Designing a nanobody against an Alteromonadales DUF6966 protein

The target is a DUF6966 domain-containing protein from Alteromonadales, or possibly one domain of it.

Target sequence: MFDDMLSEMIELLKKSGNEHWTNWFQIAYDFNQSGKASESYRKVLGAYGGMGSFNDVFWNLPETEFARLEYLKGEIWNYAKANV

Starting nanobody: QVQLVESGGGSVQAGGSLRLSCAASGTTRPLQTGGWFRQAPGKEREGVAALSSGFGRIYYADSVKGRFTVSLDNAKNTVYLQMNSLKPEDTALYYCAAKLYFSLRVDLEGVYNYWGQGTQVTVSA

Folding the sequences together gives this model.
């Protein structure tokens, strides 16, 4: 589910030490938990952009967790884009 | 949803060439990252070649450098693998993998959201 994927990605973001994107997706998660699904999807999609965006980050994580975060990044975008 | 269909596999003599294609359907968005993995009998699946647009991230396994070329055609939403100077050691089931977004670690299996069913490549001595 979308909220489960967000929660898992947020934990990986916390472990990576990236406070900016952790806080960003925490806001999206809080929208979802408050029944504000459209606001959640729009907040998520706002992270996906050009240079300097969520897509342009090399995560400080071991290989398996790096790959898991990148996988969740793809799945979360797919879900938000399909439902926005 | 997104489906990946490989084609172009087959049998060839050593020294020959094959071109694998992997066409994506079920999406209007261009693939940003795509690659090829292979599994020989009794071995674990390994990365062969992959690329991600945007930052020019390209990966080749040491065993294929100089012989294989991976490319991505955004207009056709298709990933290609040109395989030249084929050796019997290249015999394997070749899988296409892709994602709609950029990734800095194109060599890691775990980053890919979509996988094909595989196409057999057999190289006889």
């Amino acid at each position: 589910m979308f909220d489960d994927m967000l929660s898992e990605m947020i934990e990986l973001l916390k472990k990576s030490g990236n406070e900016h994107w952790t806080n960003w997706f925490q806001i999206a998660y809080d929208f979802n938990q408050s029944g504000k699904a459209s606001e959640s999807y729009r907040k998520v999609l706002g992270a996906y952009g050009g240079m300097g965006s969520f897509n342009d980050v090399f995560w400080n994580l071991p290989e398996t967790e790096f790959a898991r975060l990148e996988y969740l990044k793809g799945e979360i975008w797919n879900y938000a884009k399909a439902n926005v | 949803q997104v489906q990946l269909v490989e084609s172009g596999g087959g049998s060839v003599q050593a020294g020959g060439s094959l071109r694998l294609s992997c066409a994506a359907s079920g999406t209007t968005r261009p693939l940003q990252t795509g690659g090829w993995f292979r599994q020989a009998p009794g071995k674990e699946r390994e990365g062969v070649a992959a690329l991600s647009s945007g930052f020019g991230r390209i990966y080749y396994a040491d065993s294929v450098k100089g012989r294989f070329t991976v490319s991505l055609d955004n207009a056709k939403n298709t990933v290609y693998l040109q395989m030249n100077s084929l050796k019997p050691e290249d015999t394997a089931l070749y899988y296409c993998a892709a994602k709609l977004y950029f990734s800095l670690r194109v060599d890691l299996e775990g980053v890919y959201n979509y996988w094909g069913q595989g196409t057999q490549v057999t190289v006889s001595a």

Numbering runs sequentially along each chain. The starting design sits mainly on its CDR3 loop, which lies along the target's helical stretch from E63 to K81 and reaches the loop residues Y48, N55 and F58. Binder R29 in CDR1 meets target W77 and K81, and binder F55 in CDR2 rests on target D56.

All structures and binding effects here are computed estimates that would need experimental confirmation. Each step edits the incumbent, the best binder design so far, and is compared with it.

1. Q: What is the predicted verdict on L108V: a help, a hindrance, or neither? A: A hindrance. Binder L108 packs against target E63 and A67, and the valine variant has no reliable pose. The shorter side chain may not reach that helix surface.

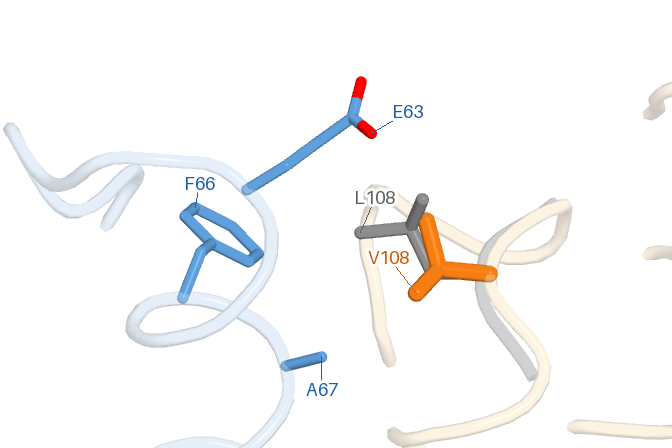
L108V laid onto the earlier pose near target E63, F66 and A67, with the old side chain gray, the new one orange and target residues blue. The close-ups each come from a single predicted structure, whose polar contacts are dashed; some don't hold up in repeat predictions, and the text doesn't count them.

2. Q: Should we expect R29L/V111F/N113T to leave binding intact, or change it? A: Predicted binding stays about level, so the incumbent stands. The pose shifts, however, with binder F111 now against target D56, V57, F58 and F66. Binder L29 lies on target W77, N78 and K81, while T113 lacks asparagine's hydrogen bonds. Bonds to target E70 disappear and others form to Y71 and N78, so gains may offset losses.

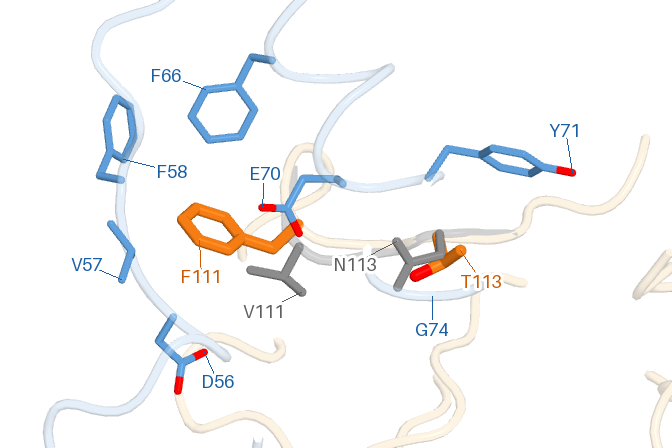
V111F/N113T with the old binder laid onto the new pose, near target F58, F66 and Y71.

3. Q: Is the binder predicted to be worse than the incumbent after F55S/L108Y/Y114N? A: Yes, far worse. The edits replace side chains that pack on target D56, cover E63 and A67, and hydrogen-bond to N78, respectively. No dependable pose emerges, and the blame cannot be divided.

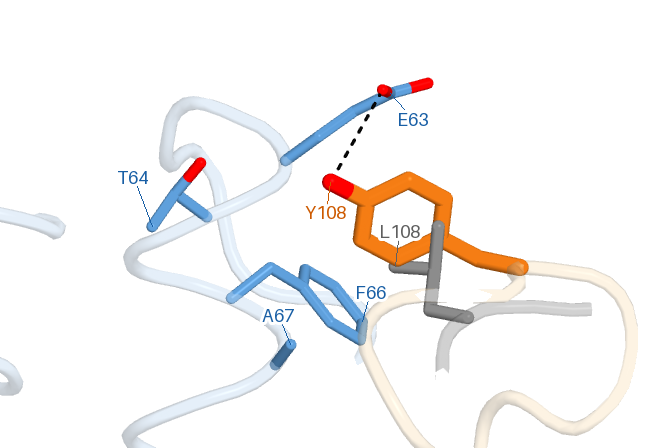
L108Y near target E63, T64, F66 and A67.

4. Q: How is predicted binding affected by F55Y? A: It isn't, really. Tyrosine keeps the packing on target D56, reaches M51, and hydrogen-bonds to D56 and the N55 backbone. These bonds may only repay the cost of displacing water. The incumbent keeps F55.

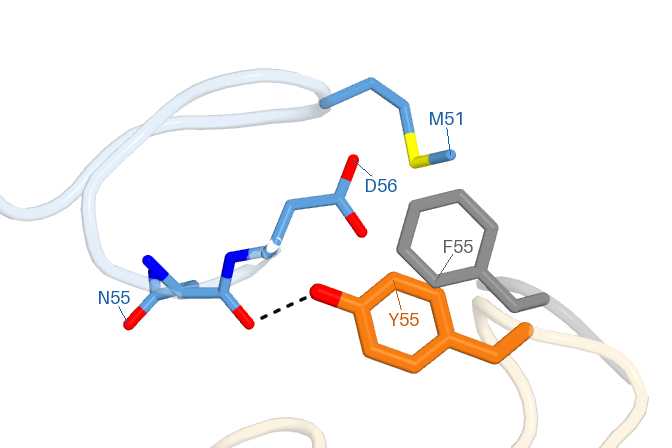
F55Y near target M51, N55 and D56.

5. Q: If L100M were adopted, would it be worth keeping? A: Not especially; predicted binding barely changes. Binder L100 only grazes target W77 and N78, and methionine merely brushes W77. A flexible replacement seems to add no useful packing.

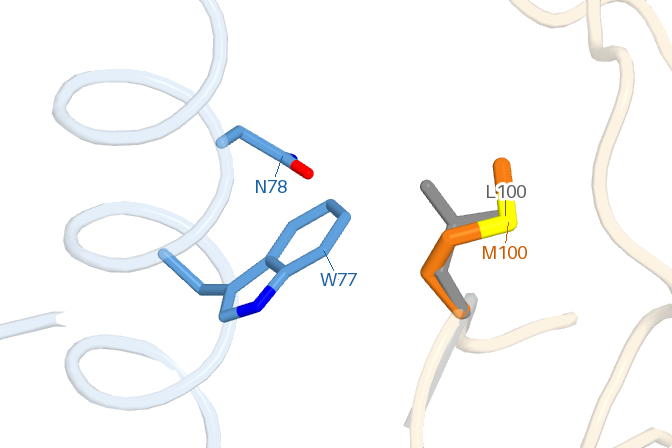
L100M near target W77 and N78.

6. Q: Does the prediction make S103A a help, a hindrance, or neither? A: Neither, really. Binder S103 hydrogen-bonds to target E70, whereas alanine makes no lasting contact. That bond appears dispensable, though the incumbent keeps its serine.

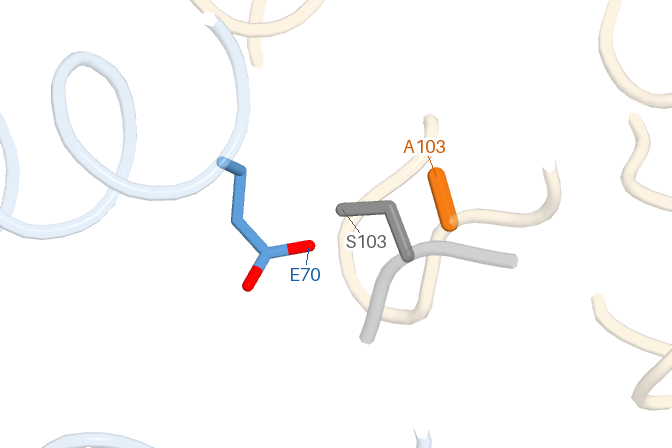
S103A near target E70.

7. Q: Should we expect V111F alone to preserve binding, or change it? A: Change it, for the worse. Binder V111 fits against target A67 and E70, and with phenylalanine the placement becomes uncertain. The ring may be too large there: in step 2 it is tolerated alongside other edits, but in a shifted pose.

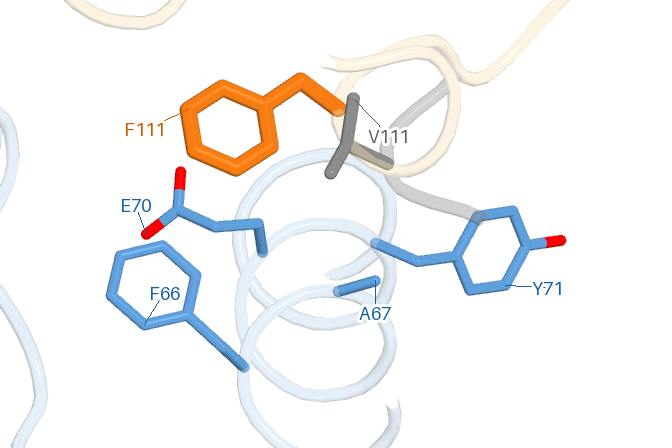
V111F near target F66, A67, E70 and Y71.

8. Q: Is modelled binding weaker than the incumbent's after R29P/L108Y/Y112F? A: Yes, it is weaker, and no pose can be trusted. Proline replaces the arginine on target W77 and K81, a larger ring replaces the leucine on E63 and A67, and binder position 112, which scarcely meets target Y71, loses a hydroxyl. L108Y is shared with step 3, which makes it a suspect without isolating it.

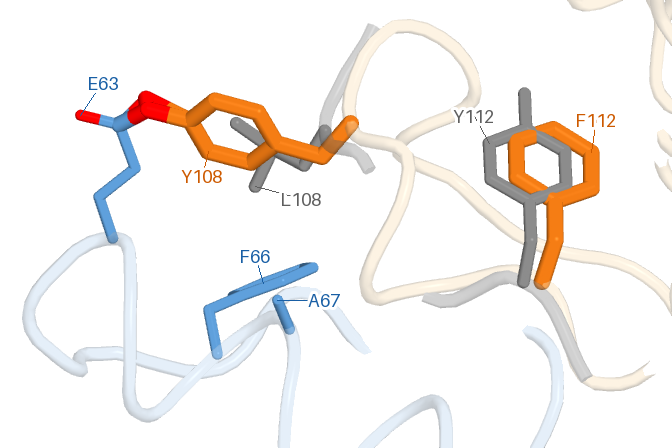
L108Y/Y112F near target E63, F66 and A67.

9. Q: How does K99N/L104A/G110S affect predicted binding? A: Negatively. Binder K99 hydrogen-bonds to the backbone of target E70, L104 packs on target F58, and G110 skims target A67 and Y71. Shortening the first two could cost contacts and enlarging the third could crowd the helix, but no clear pose emerges to settle it.

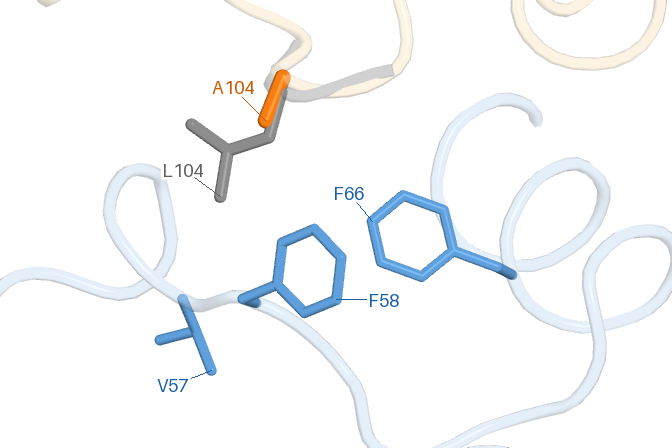
L104A laid onto the earlier pose, near target V57, F58 and F66.

10. Q: Would F102Y be worth keeping for binding purposes? A: Not especially; computed binding hardly moves. Binder F102 packs on target N55, while tyrosine only lightly touches N55 and E70. The added hydroxyl finds no steady partner.

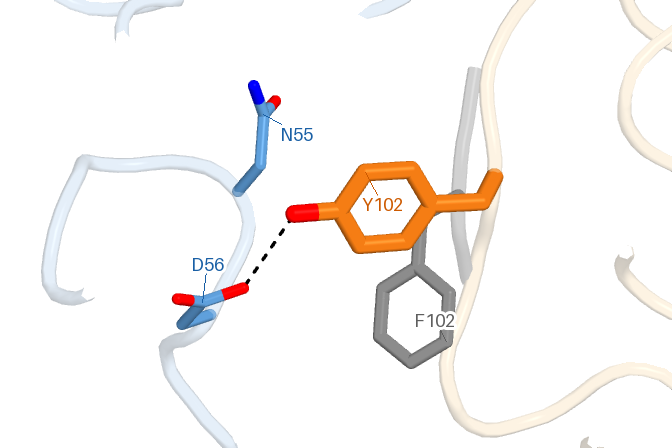
F102Y near target N55 and D56.

11. Q: Is G110K predicted to help, hinder, or do neither? A: Hinder. Binder G110 lies just within reach of target A67 and Y71, and the lysine variant cannot be placed with confidence. There may be little room for a side chain, or the loop may need glycine's backbone freedom.

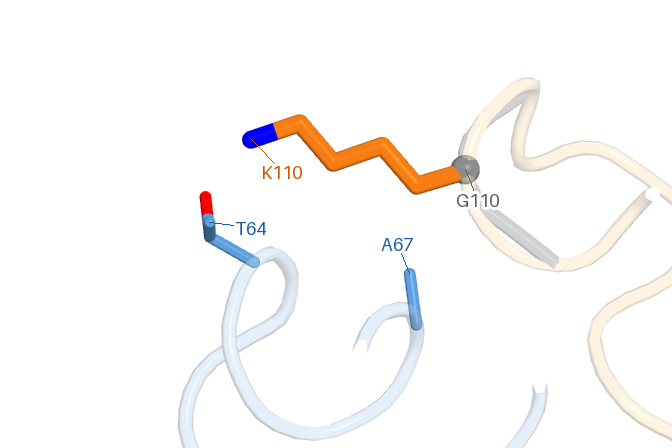
G110K laid onto the earlier pose, near target T64 and A67.

12. Q: Should we expect N113K to leave binding as it is, or change it? A: Change it, for the better, and this becomes the incumbent. Asparagine hydrogen-bonds to target E75 and the Y71 backbone. Lysine gives up the backbone bond but still packs on Y71 and forms a salt bridge with E75, a plausible source of the gain. Elsewhere, binder R29 leaves target W77 and the like-charged K81 to bond with N78, the binder's L104 backbone bonds to target E70, and binder F55 leaves target D56.

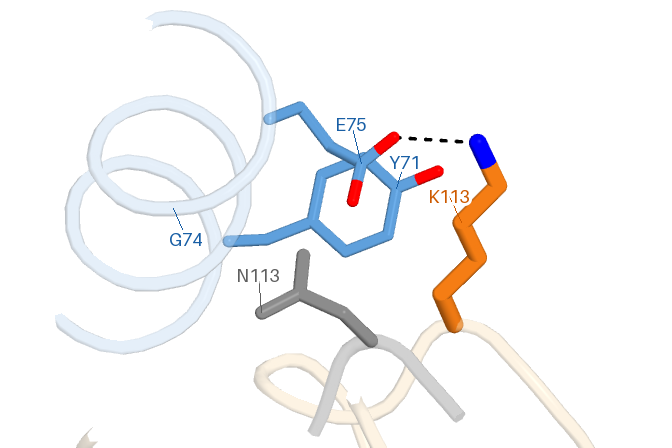
N113K near target Y71, G74 and E75.

13. Q: Is the binder predicted to be worse than the incumbent after R29F/Y101W/K113N? A: No, it is predicted to bind better, and all three edits carry forward. Binder F29 trades arginine's bond to target N78 for packing on W77. Binder W101 keeps tyrosine's packing on target Y48, N55 and W77 and reaches G49, while losing G74 and the hydrogen bond to N55. Binder N113 exchanges the salt bridge for its original hydrogen bonds. Since that reversal undoes a gain, the new aromatics probably supply the advantage, though neither is tested alone.

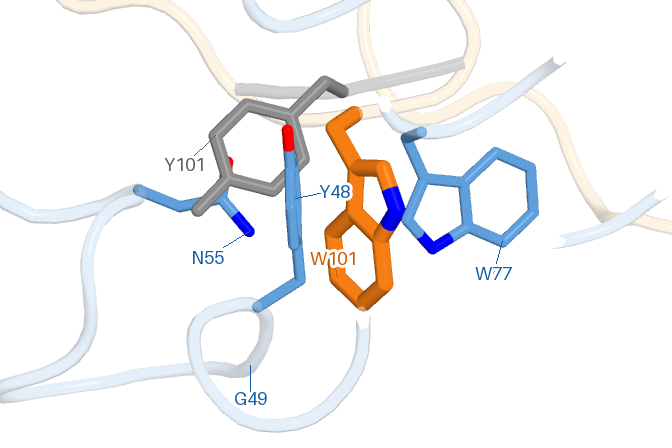
Y101W with the old binder laid onto the new pose, near target Y48, G49, N55 and W77.

14. Q: What does L108D do to predicted binding? A: It lowers it sharply, leaving no credible pose. Aspartate removes leucine's nonpolar packing on target E63 and A67 and would put a negative charge beside E63. Together with step 1, this suggests a need for both reach and nonpolar character.

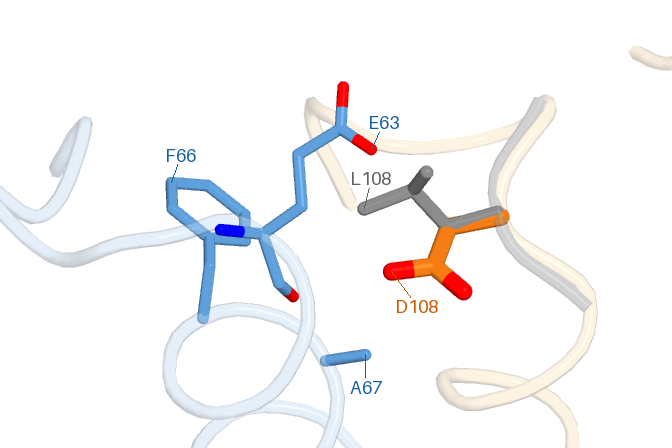
L108D laid onto the earlier pose, near target E63, F66 and A67.

15. Q: If N113G were adopted, would it be worth keeping? A: No, predicted binding declines steeply. Glycine loses the hydrogen bonds to target E75 and the Y71 backbone, along with the packing on Y71 and G74. Small gains elsewhere, including a bond from binder W101 to target N55, do not compensate. The position seems to need a side chain that engages this helix.

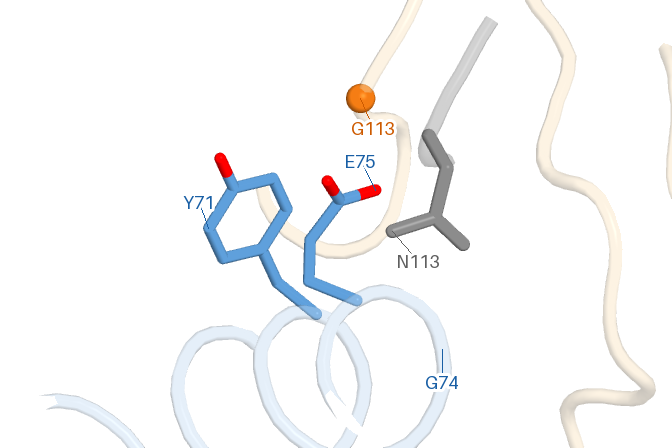
N113G near target Y71, G74 and E75.

16. Q: What is the computed verdict on L100I: a help, a hindrance, or neither? A: A help, giving a new incumbent. Both side chains pack on target W77, so the direct contact does not explain the gain. Binder F29 now also reaches target K81, although binder K99 comes near the like-charged target K73. Isoleucine's branching close to the backbone may steady the loop.

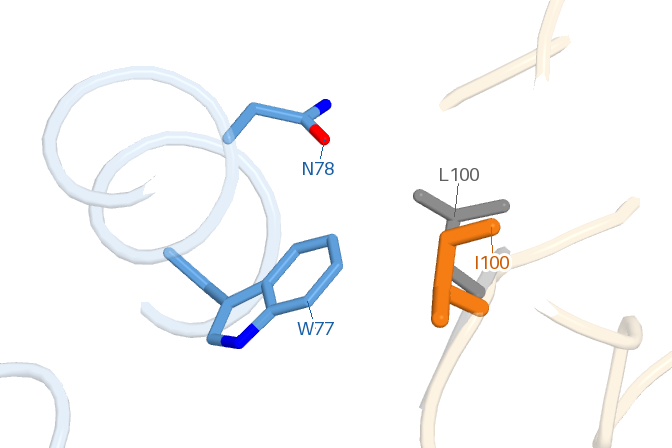
L100I near target W77 and N78.

17. Q: Should we expect F29W/I100T/L108F to leave binding intact, or change it? A: Change it, greatly for the worse, with no settled pose. The edits enlarge the ring on target W77 and K81, put a polar group beside W77, and add bulk against E63 and A67. Any of them could be responsible.

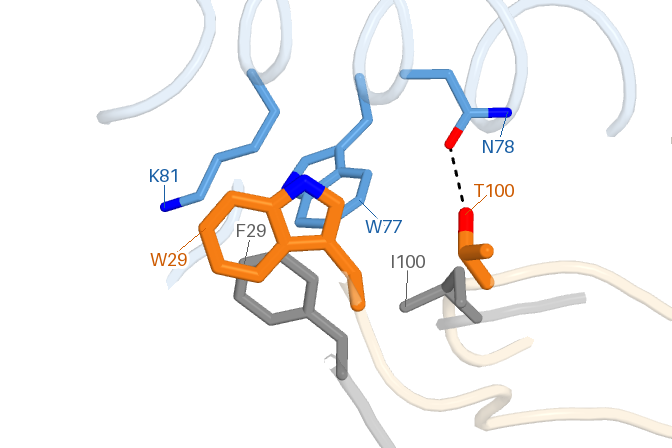
F29W/I100T near target W77, N78 and K81.

18. Q: Is modelled binding weaker than the incumbent's after I100F? A: Yes, it is weaker. Phenylalanine keeps the packing on target W77 and adds N78, but binder F29 loses target K81. Binder K99 also moves away from target K73, to no net benefit. The ring may disturb its neighbours, so shape seems to matter more here than size.

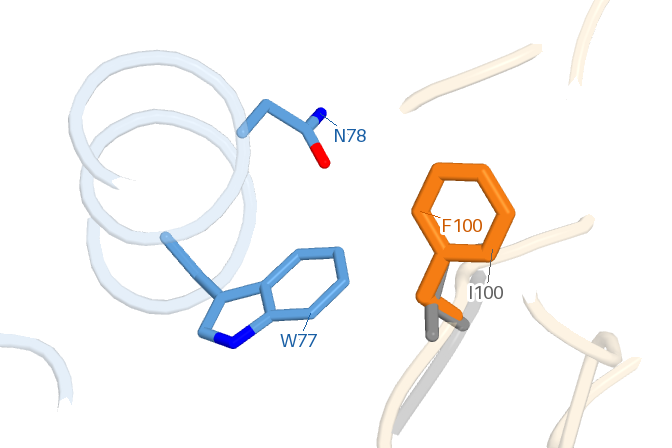
I100F near target W77 and N78.

The best design overall comes from step 16 and differs from the start by R29F/L100I/Y101W. It has a confidently modelled interface and is predicted to bind far better than the starting nanobody.

Final sequence: QVQLVESGGGSVQAGGSLRLSCAASGTTFPLQTGGWFRQAPGKEREGVAALSSGFGRIYYADSVKGRFTVSLDNAKNTVYLQMNSLKPEDTALYYCAAKIWFSLRVDLEGVYNYWGQGTQVTVSA

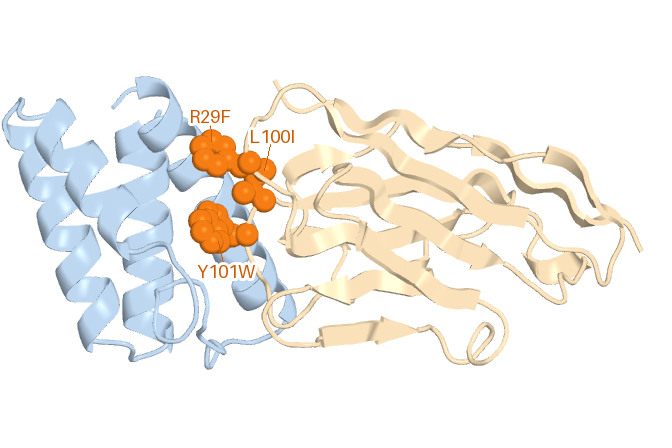
The whole final complex, with the target pale blue, the binder pale orange and side chains that differ from the start as orange spheres.

What does this target want from a binder? The predictions favor nonpolar cover around target W77: phenylalanine at binder position 29, isoleucine at 100 and tryptophan at 101, which also reaches target Y48, G49 and N55. At binder position 113 they favor a side chain that engages target Y71 and E75, either asparagine or lysine, with lysine ahead in the only direct comparison.

Against target A67, the predictions favor keeping binder L108, V111 and G110. Binder L104 on target F58, the salt bridge from binder R105 to target E63, and the hydrogen bonds from binder K99 and Y114 complete the modelled interface, though none is tested alone. Binder positions 55, 102 and 103 tolerate the conservative edits tried.

The predictions argue against a shorter or acidic side chain at 108, lysine at 110, glycine at 113, and phenylalanine as a lone edit at 100 or 111. Aromatics at 108 appear only in combinations, all of which are predicted to weaken binding.